Shaping a minibinder for an archaeal methyltransferase domain protein

The starting design is an 82-residue minibinder that lays its strands and helices against an archaeal methyltransferase small domain-containing protein. All structures and binding outcomes here come from computation, and none has been measured.

Target sequence: MKQITPIEIQEIKLFSDKQVYFPREDSLLLAKQVKVFPKSKTLDLGCGTGLIGLIGAKQNAIVLCADINPNALKLTEKNAIENQLKVEVRESDLFSNIKEKFDFIYFNPPYVIEEGKRKEWIDKALDGGKNGRKVIDEFIPKIKKHLTENGKCFFLQSNLNGIKETELKLEKQLLEFEIVGREKLFFEELIVFKVWKK

Starting binder sequence: MEVIELKEGVFEITQNGVKIIIEKNKKGEVVISVKPQTGKYALLDAEYFREIQEEARETSDDPDELDFIDTAVKLIKEVESL

The two are predicted to dock like this:
Amino acid sequence: MKQITPIEIQEIKLFSDKQVYFPREDSLLLAKQVKVFPKSKTLDLGCGTGLIGLIGAKQNAIVLCADINPNALKLTEKNAIENQLKVEVRESDLFSNIKEKFDFIYFNPPYVIEEGKRKEWIDKALDGGKNGRKVIDEFIPKIKKHLTENGKCFFLQSNLNGIKETELKLEKQLLEFEIVGREKLFFEELIVFKVWKK
Amino acid sequence: MEVIELKEGVFEITQNGVKIIIEKNKKGEVVISVKPQTGKYALLDAEYFREIQEEARETSDDPDELDFIDTAVKLIKEVESL
């Protein structure tokens, strides 16, 4: 299904694609944290529609938008053109194709995206690993080496995936952190962590 | 809030676009499948679920949410006894 007219979110015009997660409460909470400076190296990890990266590009950052989903990369390019903004896109499974260090990293861990063949939401829950932490637990150990000396990482998590466990794992990586955003939903609280090197 | 026993020992609770299913897996462990409003689906073990929901219960002032949590915790205990 094609979206003919883009939807505007935070002054960014976004087209949608049914193979790509469209921004919701989680994306918007993370987007509020995008305050970067001109020429700062900024990573939108798991970029989806490109919302986060495009907000950074509008603030004149040098933006890399990375995603494992080729449809997200194509959509991000389309949205960048629509907004007359420049970003680089790159296919990557987390940091698998990324060696650079960044001044800002933004990550909204994806849902386990259906590979087009699973229809039941329980199957999607199983793909997220125990307690929904598969991607979060792969991500955390890789943060430090991709931050510049004064770099900051912002990532979103639900309380359903265990806030204390994330805090313990960040501490094990000798990372400092702070919770900088919260949004209460029914049966869930969304959290944004800000993370940096000691 | 809707509570449905899908089959013996398998319960579904639905409210405000959130759905959970409480059941035993093949190892006899109680697991909770969560479809939250955000669509960030999760499969939780019972201990993890209780820990998270005890904290949420202490900070919530939404009666519908409190009832949902209490019902889920009650059904988890019921399934554990099976």
């Amino acid at each position: 299904m094609k979206q003919i007219t883009p939807i505007e979110i935070q002054e960014i015009k976004l087209f949608s694609d049914k193979q790509v997660y469209f921004p919701r409460e989680d994306s918007l909470l993370l987007a509020k944290q995008v305050k970067v400076f001109p020429k700062s190296k900024t990573l939108d990890l798991g970029c989806g529609t490109g919302l986060i990266g495009l907000i950074g590009a509008k603030q004149n950052a040098i933006v890399l938008c990375a995603d494992i989903n080729p449809n997200a990369l194509k959509l991000t390019e389309k949205n960048a053109i629509e907004n007359q903004l420049k970003v680089e896109v790159r296919e990557s499974d987390l940091f698998s194709n990324i060696k650079e260090k960044f001044d800002f990293i933004y990550f909204n861990p994806p849902y386990v995206i259906e590979e087009g063949k699973r229809k039941e939401w329980i199957d999607k829950a199983l793909d997220g690993g125990k307690n929904g932490r598969k991607v979060i637990d792969e991500f955390i150990p890789k943060i430090k080496k991709h931050l510049t000396e004064n770099g900051k990482c912002f990532f979103l998590q639900s309380n359903l995936n265990g806030i204390k466990e994330t805090e313990l794992k960040l501490e094990k990586q000798l990372l400092e952190f702070e919770i900088v955003g919260r949004e209460k939903l029914f049966f869930e609280e969304l959290i944004v962590f800000k993370v940096w090197k000691k | 809030m809707e509570v449905i026993e899908l089959k013996e020992g398998v319960f579904e609770i639905t409210q405000n676009g959130v759905k959970i299913i409480i059941e035993k897996n093949k190892k006899g462990e109680v697991v909770i499948s969560v479809k939250p409003q955000t669509g960030k689906y999760a499969l939780l073990d019972a201990e993890y679920f209780r820990e998270i929901q005890e904290e949420a219960r202490e900070t919530s002032d939404d009666p519908d949410e409190l009832d949902f949590i209490d019902t889920a915790v009650k059904l988890i205990k019921e399934v554990e006894s099976l």

Binder V18, I20, V34, F49, F68 and I69 form a hydrophobic surface for the target loop bearing F186 and F187, while binder E65 pairs with target K184 nearby. On strand 5, binder K40 forms a salt bridge with target D26 and hydrogen bonds with target N108 and the backbone of target P109. Several strand residues lean on target W121, and helix 1 lies by target L160.

Mutations always refer to the binder. Each candidate is made from the running best, initially the starting design, and its mutations carry forward only if it is predicted to bind better.

1. D62F changes a loop aspartate that only grazes target F186. The mutation is predicted to be tolerated, with no clear gain. The ring rests against target K184 and L185, but binder E55 now sits near target E189, and repulsion between these acids may offset the added packing.

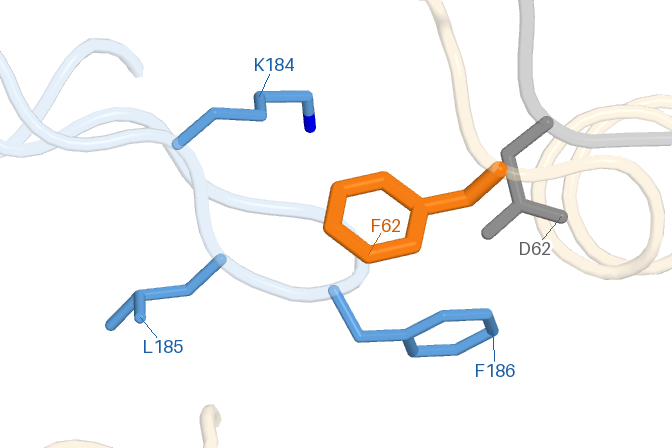
D62F beside target K184, L185 and F186, with the old side chain gray, the new one orange and target residues blue. These views use one predicted model apiece and draw its polar contacts as dashes; the discussion ignores those that don't recur across predictions.

2. K35V replaces a strand 4 lysine lying against target W121. Predicted binding is essentially unchanged. Valine still meets the tryptophan, although binder I21 loses touch with target I122. The tryptophan contact probably relies on hydrocarbon surface more than on charge.

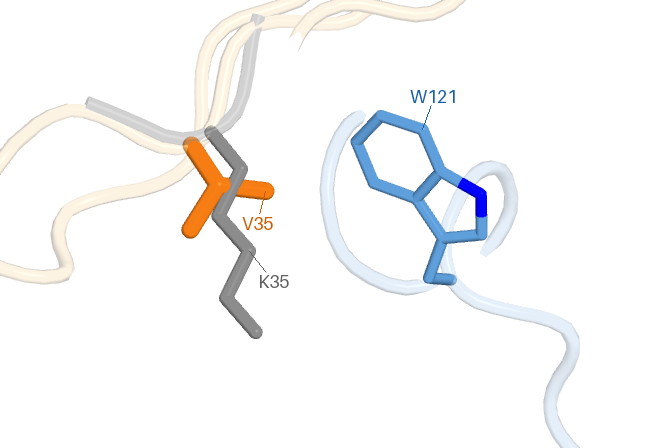
K35V next to target W121.

3. K19L, G39I and I69P come together. Binder K19 on strand 3 touches target W121, G39 on strand 5 brushes target Y111, and I69 in helix 2 meets target F187. The candidate is predicted to bind far worse. It cannot be placed reliably on the target, so contacts offer no explanation. Proline may disrupt the helix, or isoleucine may not fit where glycine does, but neither effect is isolated.

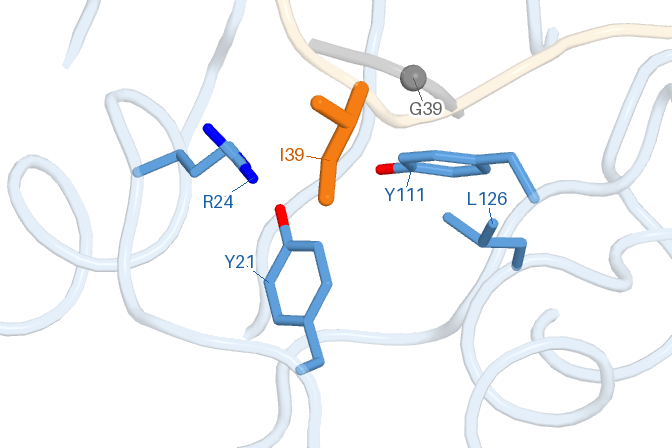
G39I with target Y21, R24, Y111 and L126.

4. Y48K is paired with E65D. In helix 1, binder Y48 contacts target N131 and hydrogen-bonds to target E165 and the backbone of target N161 and G162. In helix 2, binder E65 engages target K184, F186 and the F187 backbone. The pair is predicted to be neutral. Aspartate preserves the glutamate's interactions, while lysine forms a salt bridge with target E165 that may compensate for the lost ring.

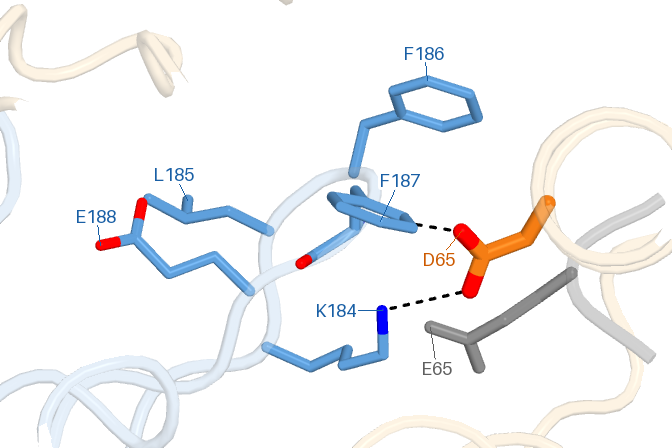
E65D alongside target K184, F186 and F187.

5. I52L alters a helix 1 residue resting on target L160. This mutation is predicted to be advantageous, and the candidate becomes the running best. Leucine only skims target N159, L160 and F187, so local contacts do not explain the gain. Elsewhere, binder N25 and K26 reach target I122 and D123 as binder K19 and I21 leave target W121, suggesting that the binder settles a little differently.

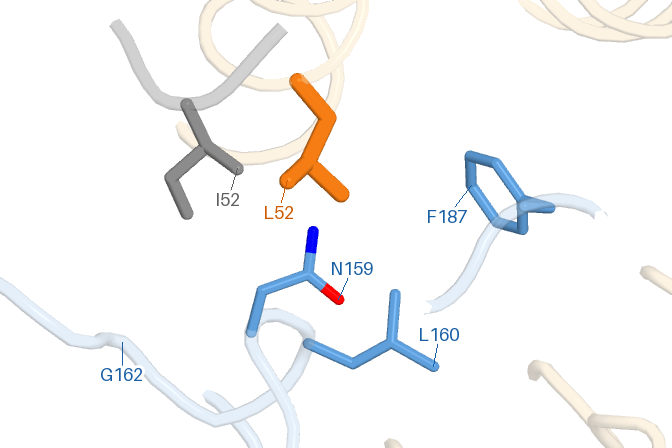
I52L among target N159, L160 and F187.

6. A42Q on strand 5 accompanies Y48R in helix 1. Both old residues touch target L160, and the tyrosine now hydrogen-bonds to the backbone of target N159 and G162. The candidate is predicted to bind better, so both mutations carry forward. Glutamine bonds to target N161, while arginine lies along target N131 and bonds to the backbone of target N159 and L160. Long hydrogen-bond donors plausibly suit this patch of amides and carbonyls, though the credit cannot be divided.

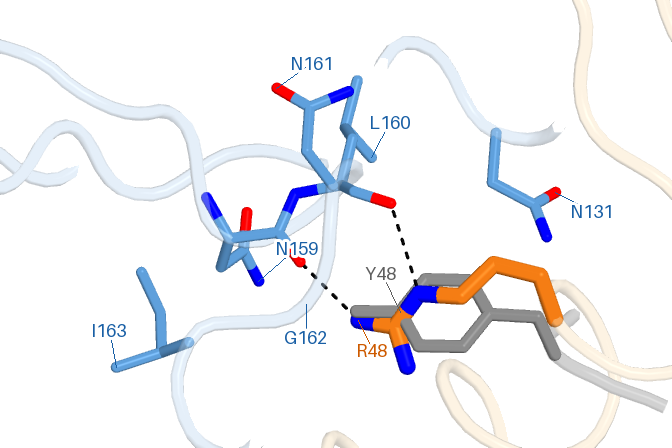
Y48R near target N131, N159, L160 and G162.

7. The mutations are D45Y, R48P and I69H. Binder loop residue D45 pairs with target K130 and bonds to target N131, R48 holds the backbone of target N159 and L160, and binder I69 touches target F187. Together they are predicted to be damaging. Tyrosine finds no lasting partner, proline retains only contact with target N131, and histidine still meets target F187. Lost polar bonds are a likely cause, though a polar histidine in the hydrophobic surface could contribute.

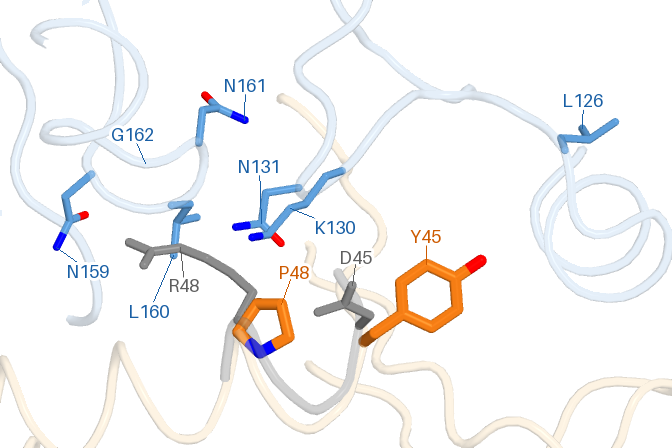
R48P and D45Y with target K130, N131, N159 and L160.

8. K26H joins D64A and E65D. Binder loop residue K26 forms a salt bridge with target D123. In helix 2, binder D64 grazes target F186, and binder E65 engages target K184, F186 and F187. The result is predicted to bind worse. Histidine trades the salt bridge for a hydrogen bond, alanine remains peripheral, and aspartate keeps its polar bonds but loses packing against target F187. Since E65D appears tolerated in candidate 4, the cost may lie in the other mutations or in this combination.

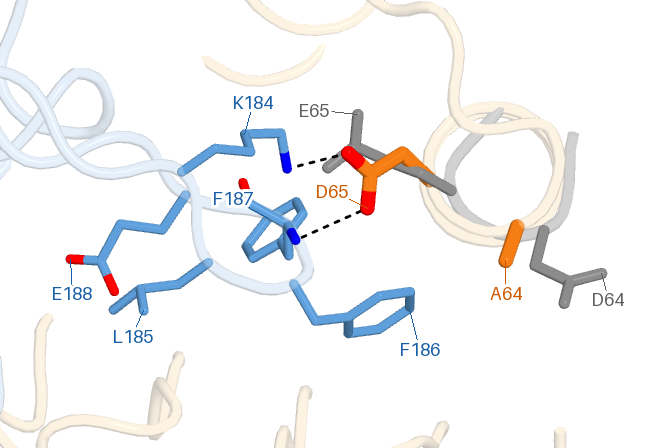
E65D and D64A beside target K184, F186 and F187.

9. L43I changes a strand 5 leucine that contacts target I113, W121, I122 and A125 and shares a backbone hydrogen bond with target N131. Predicted binding stays level. Isoleucine keeps only the contact with target A125, while binder D45 gains one with target L126. The contacts do not explain why so much loss costs so little.

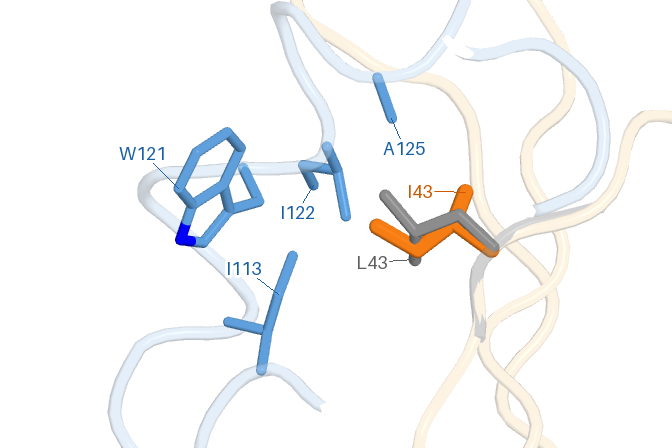
L43I among target I113, W121, I122 and A125.

10. V30A and Q42V affect a strand 4 valine with no stable target partner and the glutamine bonded to target N161. The pair is predicted to be tolerated. Alanine also stays off the target, and the new valine makes only glancing contacts. The hydrogen bond disappears along with some polar links elsewhere, suggesting that it is dispensable.

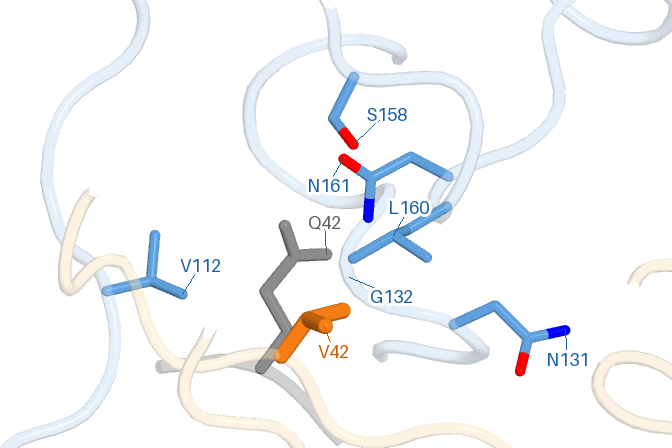
Q42V near target N131, G132, L160 and N161.

11. N16Y and V31Y replace a loop asparagine against target F186 and a strand 4 valine against target I122. No clear change in binding is predicted. Binder Y16 retains its partner, whereas binder Y31 has none. New contacts elsewhere, including a salt bridge from binder K35 to target E114, may balance losses around target I122 and E115.

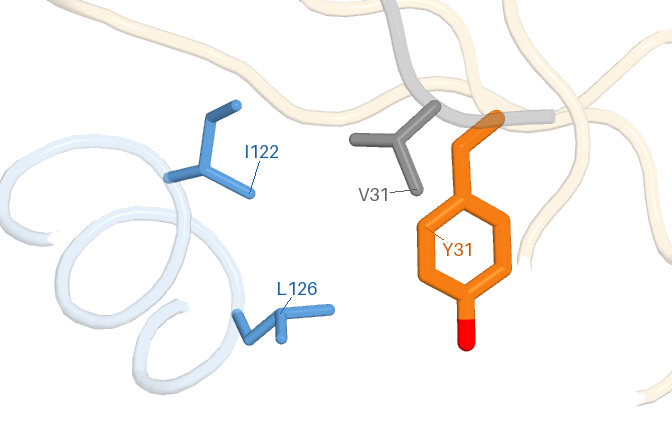
V31Y with target I122 and L126.

12. P36T, Y41E and D45S span strand 4, strand 5 and the following loop. The proline touches target E188, the tyrosine lies against target I113, E115 and R118, and the aspartate engages target K130 and N131. The set is predicted to be advantageous and enters the running best. Threonine hydrogen-bonds to target E188, glutamate pairs its backbone with that of target Y111, and serine keeps the bonds to target N131. Binder S33 also gains a bond to target R118. These hydrogen bonds may outweigh the salt bridges that are lost, but no single mutation can claim the gain.

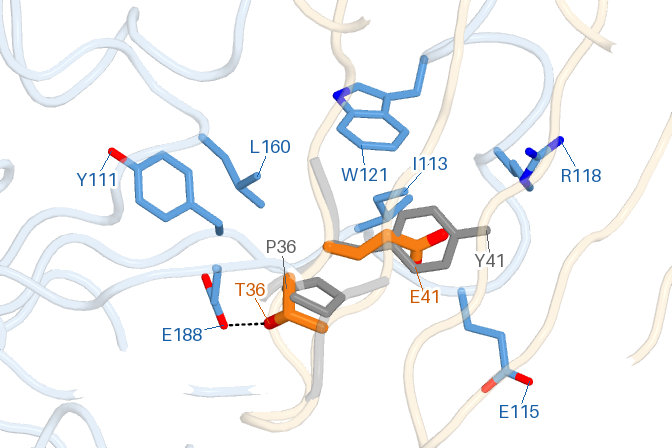
Y41E and P36T with target Y111, I113, R118, W121 and E188.

13. T36E, E41D and E55I alter the threonine bonded to target E188, the glutamate paired with target Y111, and a helix 1 residue just reaching target N159. This candidate is predicted to bind far worse. Aspartate preserves the backbone pairing and isoleucine makes no persistent contact, but binder E36 puts a negative charge beside target E188. Exchanging a hydrogen bond for repulsion is a plausible cause, although it is not tested alone.

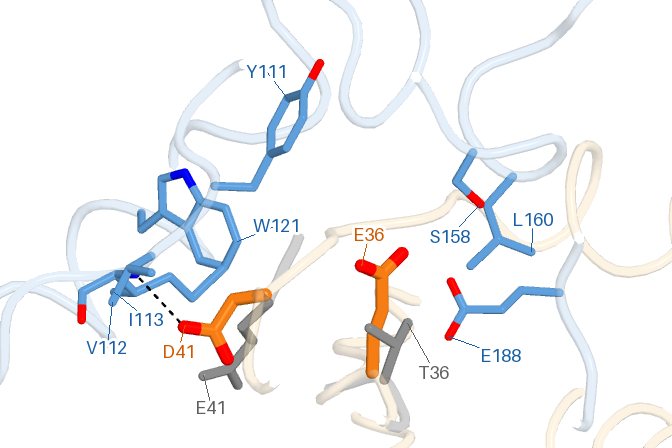
E41D and T36E with target Y111, I113, W121 and E188.

14. Q15W and G39Y replace a strand 2 glutamine against target F186 and a strand 5 glycine lightly touching target R24. The combination is predicted to be damaging. Each ring lies against its predecessor's neighbor, yet binder Q37 loses its backbone hydrogen bond to target R24. The extra bulk may displace that binder loop.

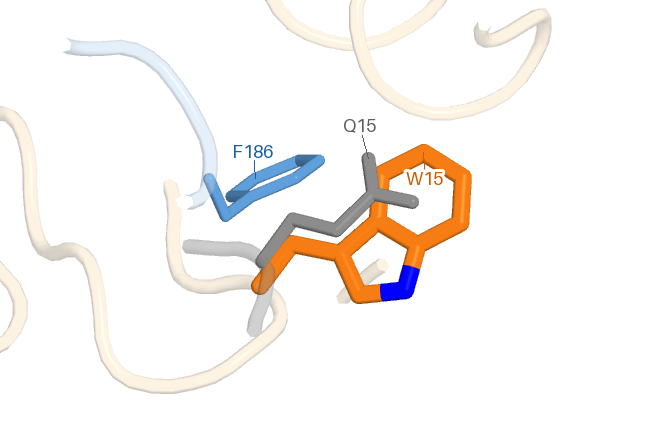
Q15W next to target F186.

15. Q15A shortens the same glutamine beside target F186. It is predicted to be tolerated, without benefit. Alanine still reaches the ring, so the part of the side chain nearest the backbone probably supplies the useful contact.

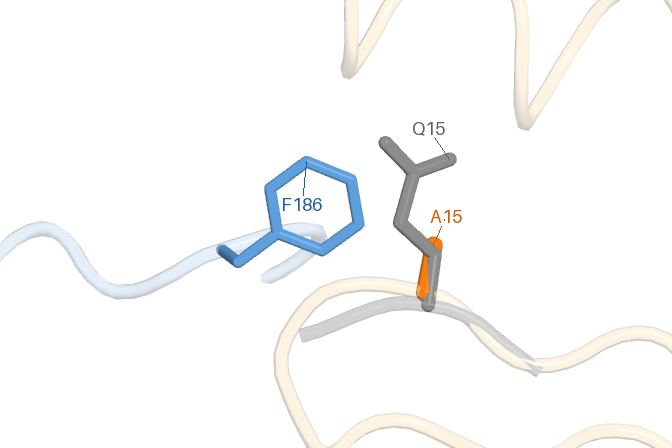
Q15A next to target F186.

16. S33D changes the strand 4 serine that hydrogen-bonds to target R118. The candidate is predicted to bind about as well as the running best. Aspartate makes a salt bridge with the arginine, while binder L43 loses its backbone bond to target G132. That loss, or the cost of stripping water from the charges, may cancel any gain.

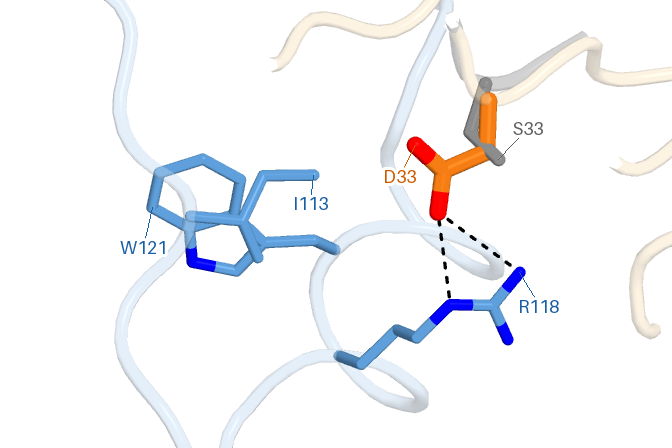
S33D near target I113, R118 and W121.

17. L43V trims the strand 5 leucine, which now contacts target W121, I122 and A125 and pairs with the backbone of target G132. The predicted effect is neutral. Valine gives up target I122 but keeps the rest. Together with L43I, this suggests that the site accepts several aliphatic shapes.

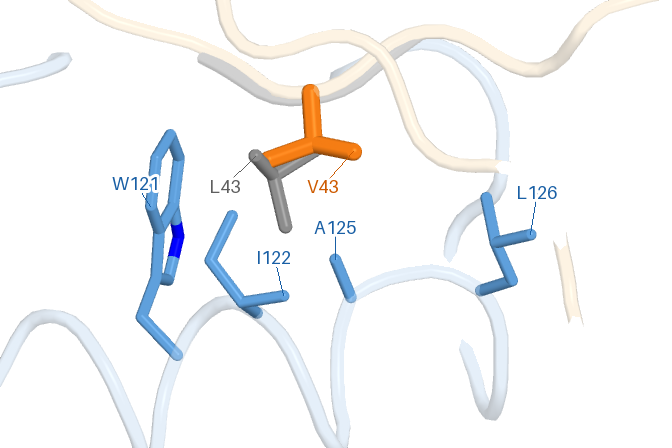
L43V among target W121, I122, A125 and L126.

18. S33A and E65Q change the serine bonded to target R118 and the helix 2 glutamate engaging target K184, F186 and F187. The pair is predicted to be severely damaging. Alanine loses the hydrogen bond, and binder E23 loses its salt bridge to target R118. Glutamine touches target F186 and bonds to its backbone, but gives up target K184 and F187. Polar anchors thus disappear at both sites, and either loss or both could account for the drop.

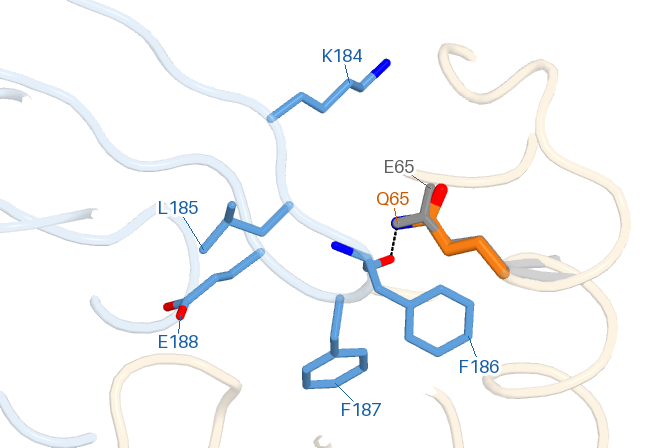
E65Q alongside target K184, F186 and F187.

The overall best is candidate 12, which carries P36T, Y41E, A42Q, D45S, Y48R and I52L. It is predicted to bind far better than the starting design, and its interface is modelled with confidence.

Final binder sequence: MEVIELKEGVFEITQNGVKIIIEKNKKGEVVISVKTQTGKEQLLSAERFRELQEEARETSDDPDELDFIDTAVKLIKEVESL

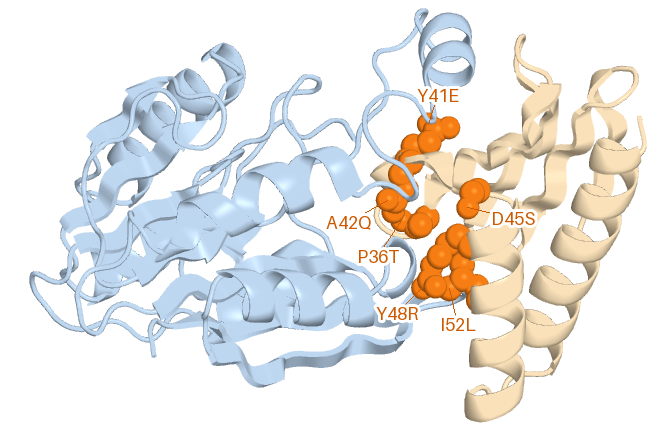
The whole final complex, with the target pale blue, the binder pale orange and side chains that differ from the start as orange spheres.

The predictions favor a hydrophobic cradle for target F186 and F187, built from binder V18, I20, V34, F49, F68 and I69, with an acid at binder position 65 facing target K184. Binder K40 meets target D26 in both the starting and final designs, although no mutation tests it. Around these, the favored binder has a hydroxyl at 36 for target E188, backbone pairing at 41 with target Y111, and a small polar residue at 45 for target N131. It also has arginine at 48 and leucine at 52 beside target L160, an aliphatic residue at 43 near target A125, and serine or aspartate at 33 for target R118. Binder positions 15, 16, 31, 35 and 42 appear to allow some variation.

The predictions disfavor combinations that put an acid against target E188, proline in the helices or bulk at binder G39, as well as those that strip polar partners from target K184 and R118. Each of these warnings rests on candidates with several mutations, so the blame on any one residue remains an inference.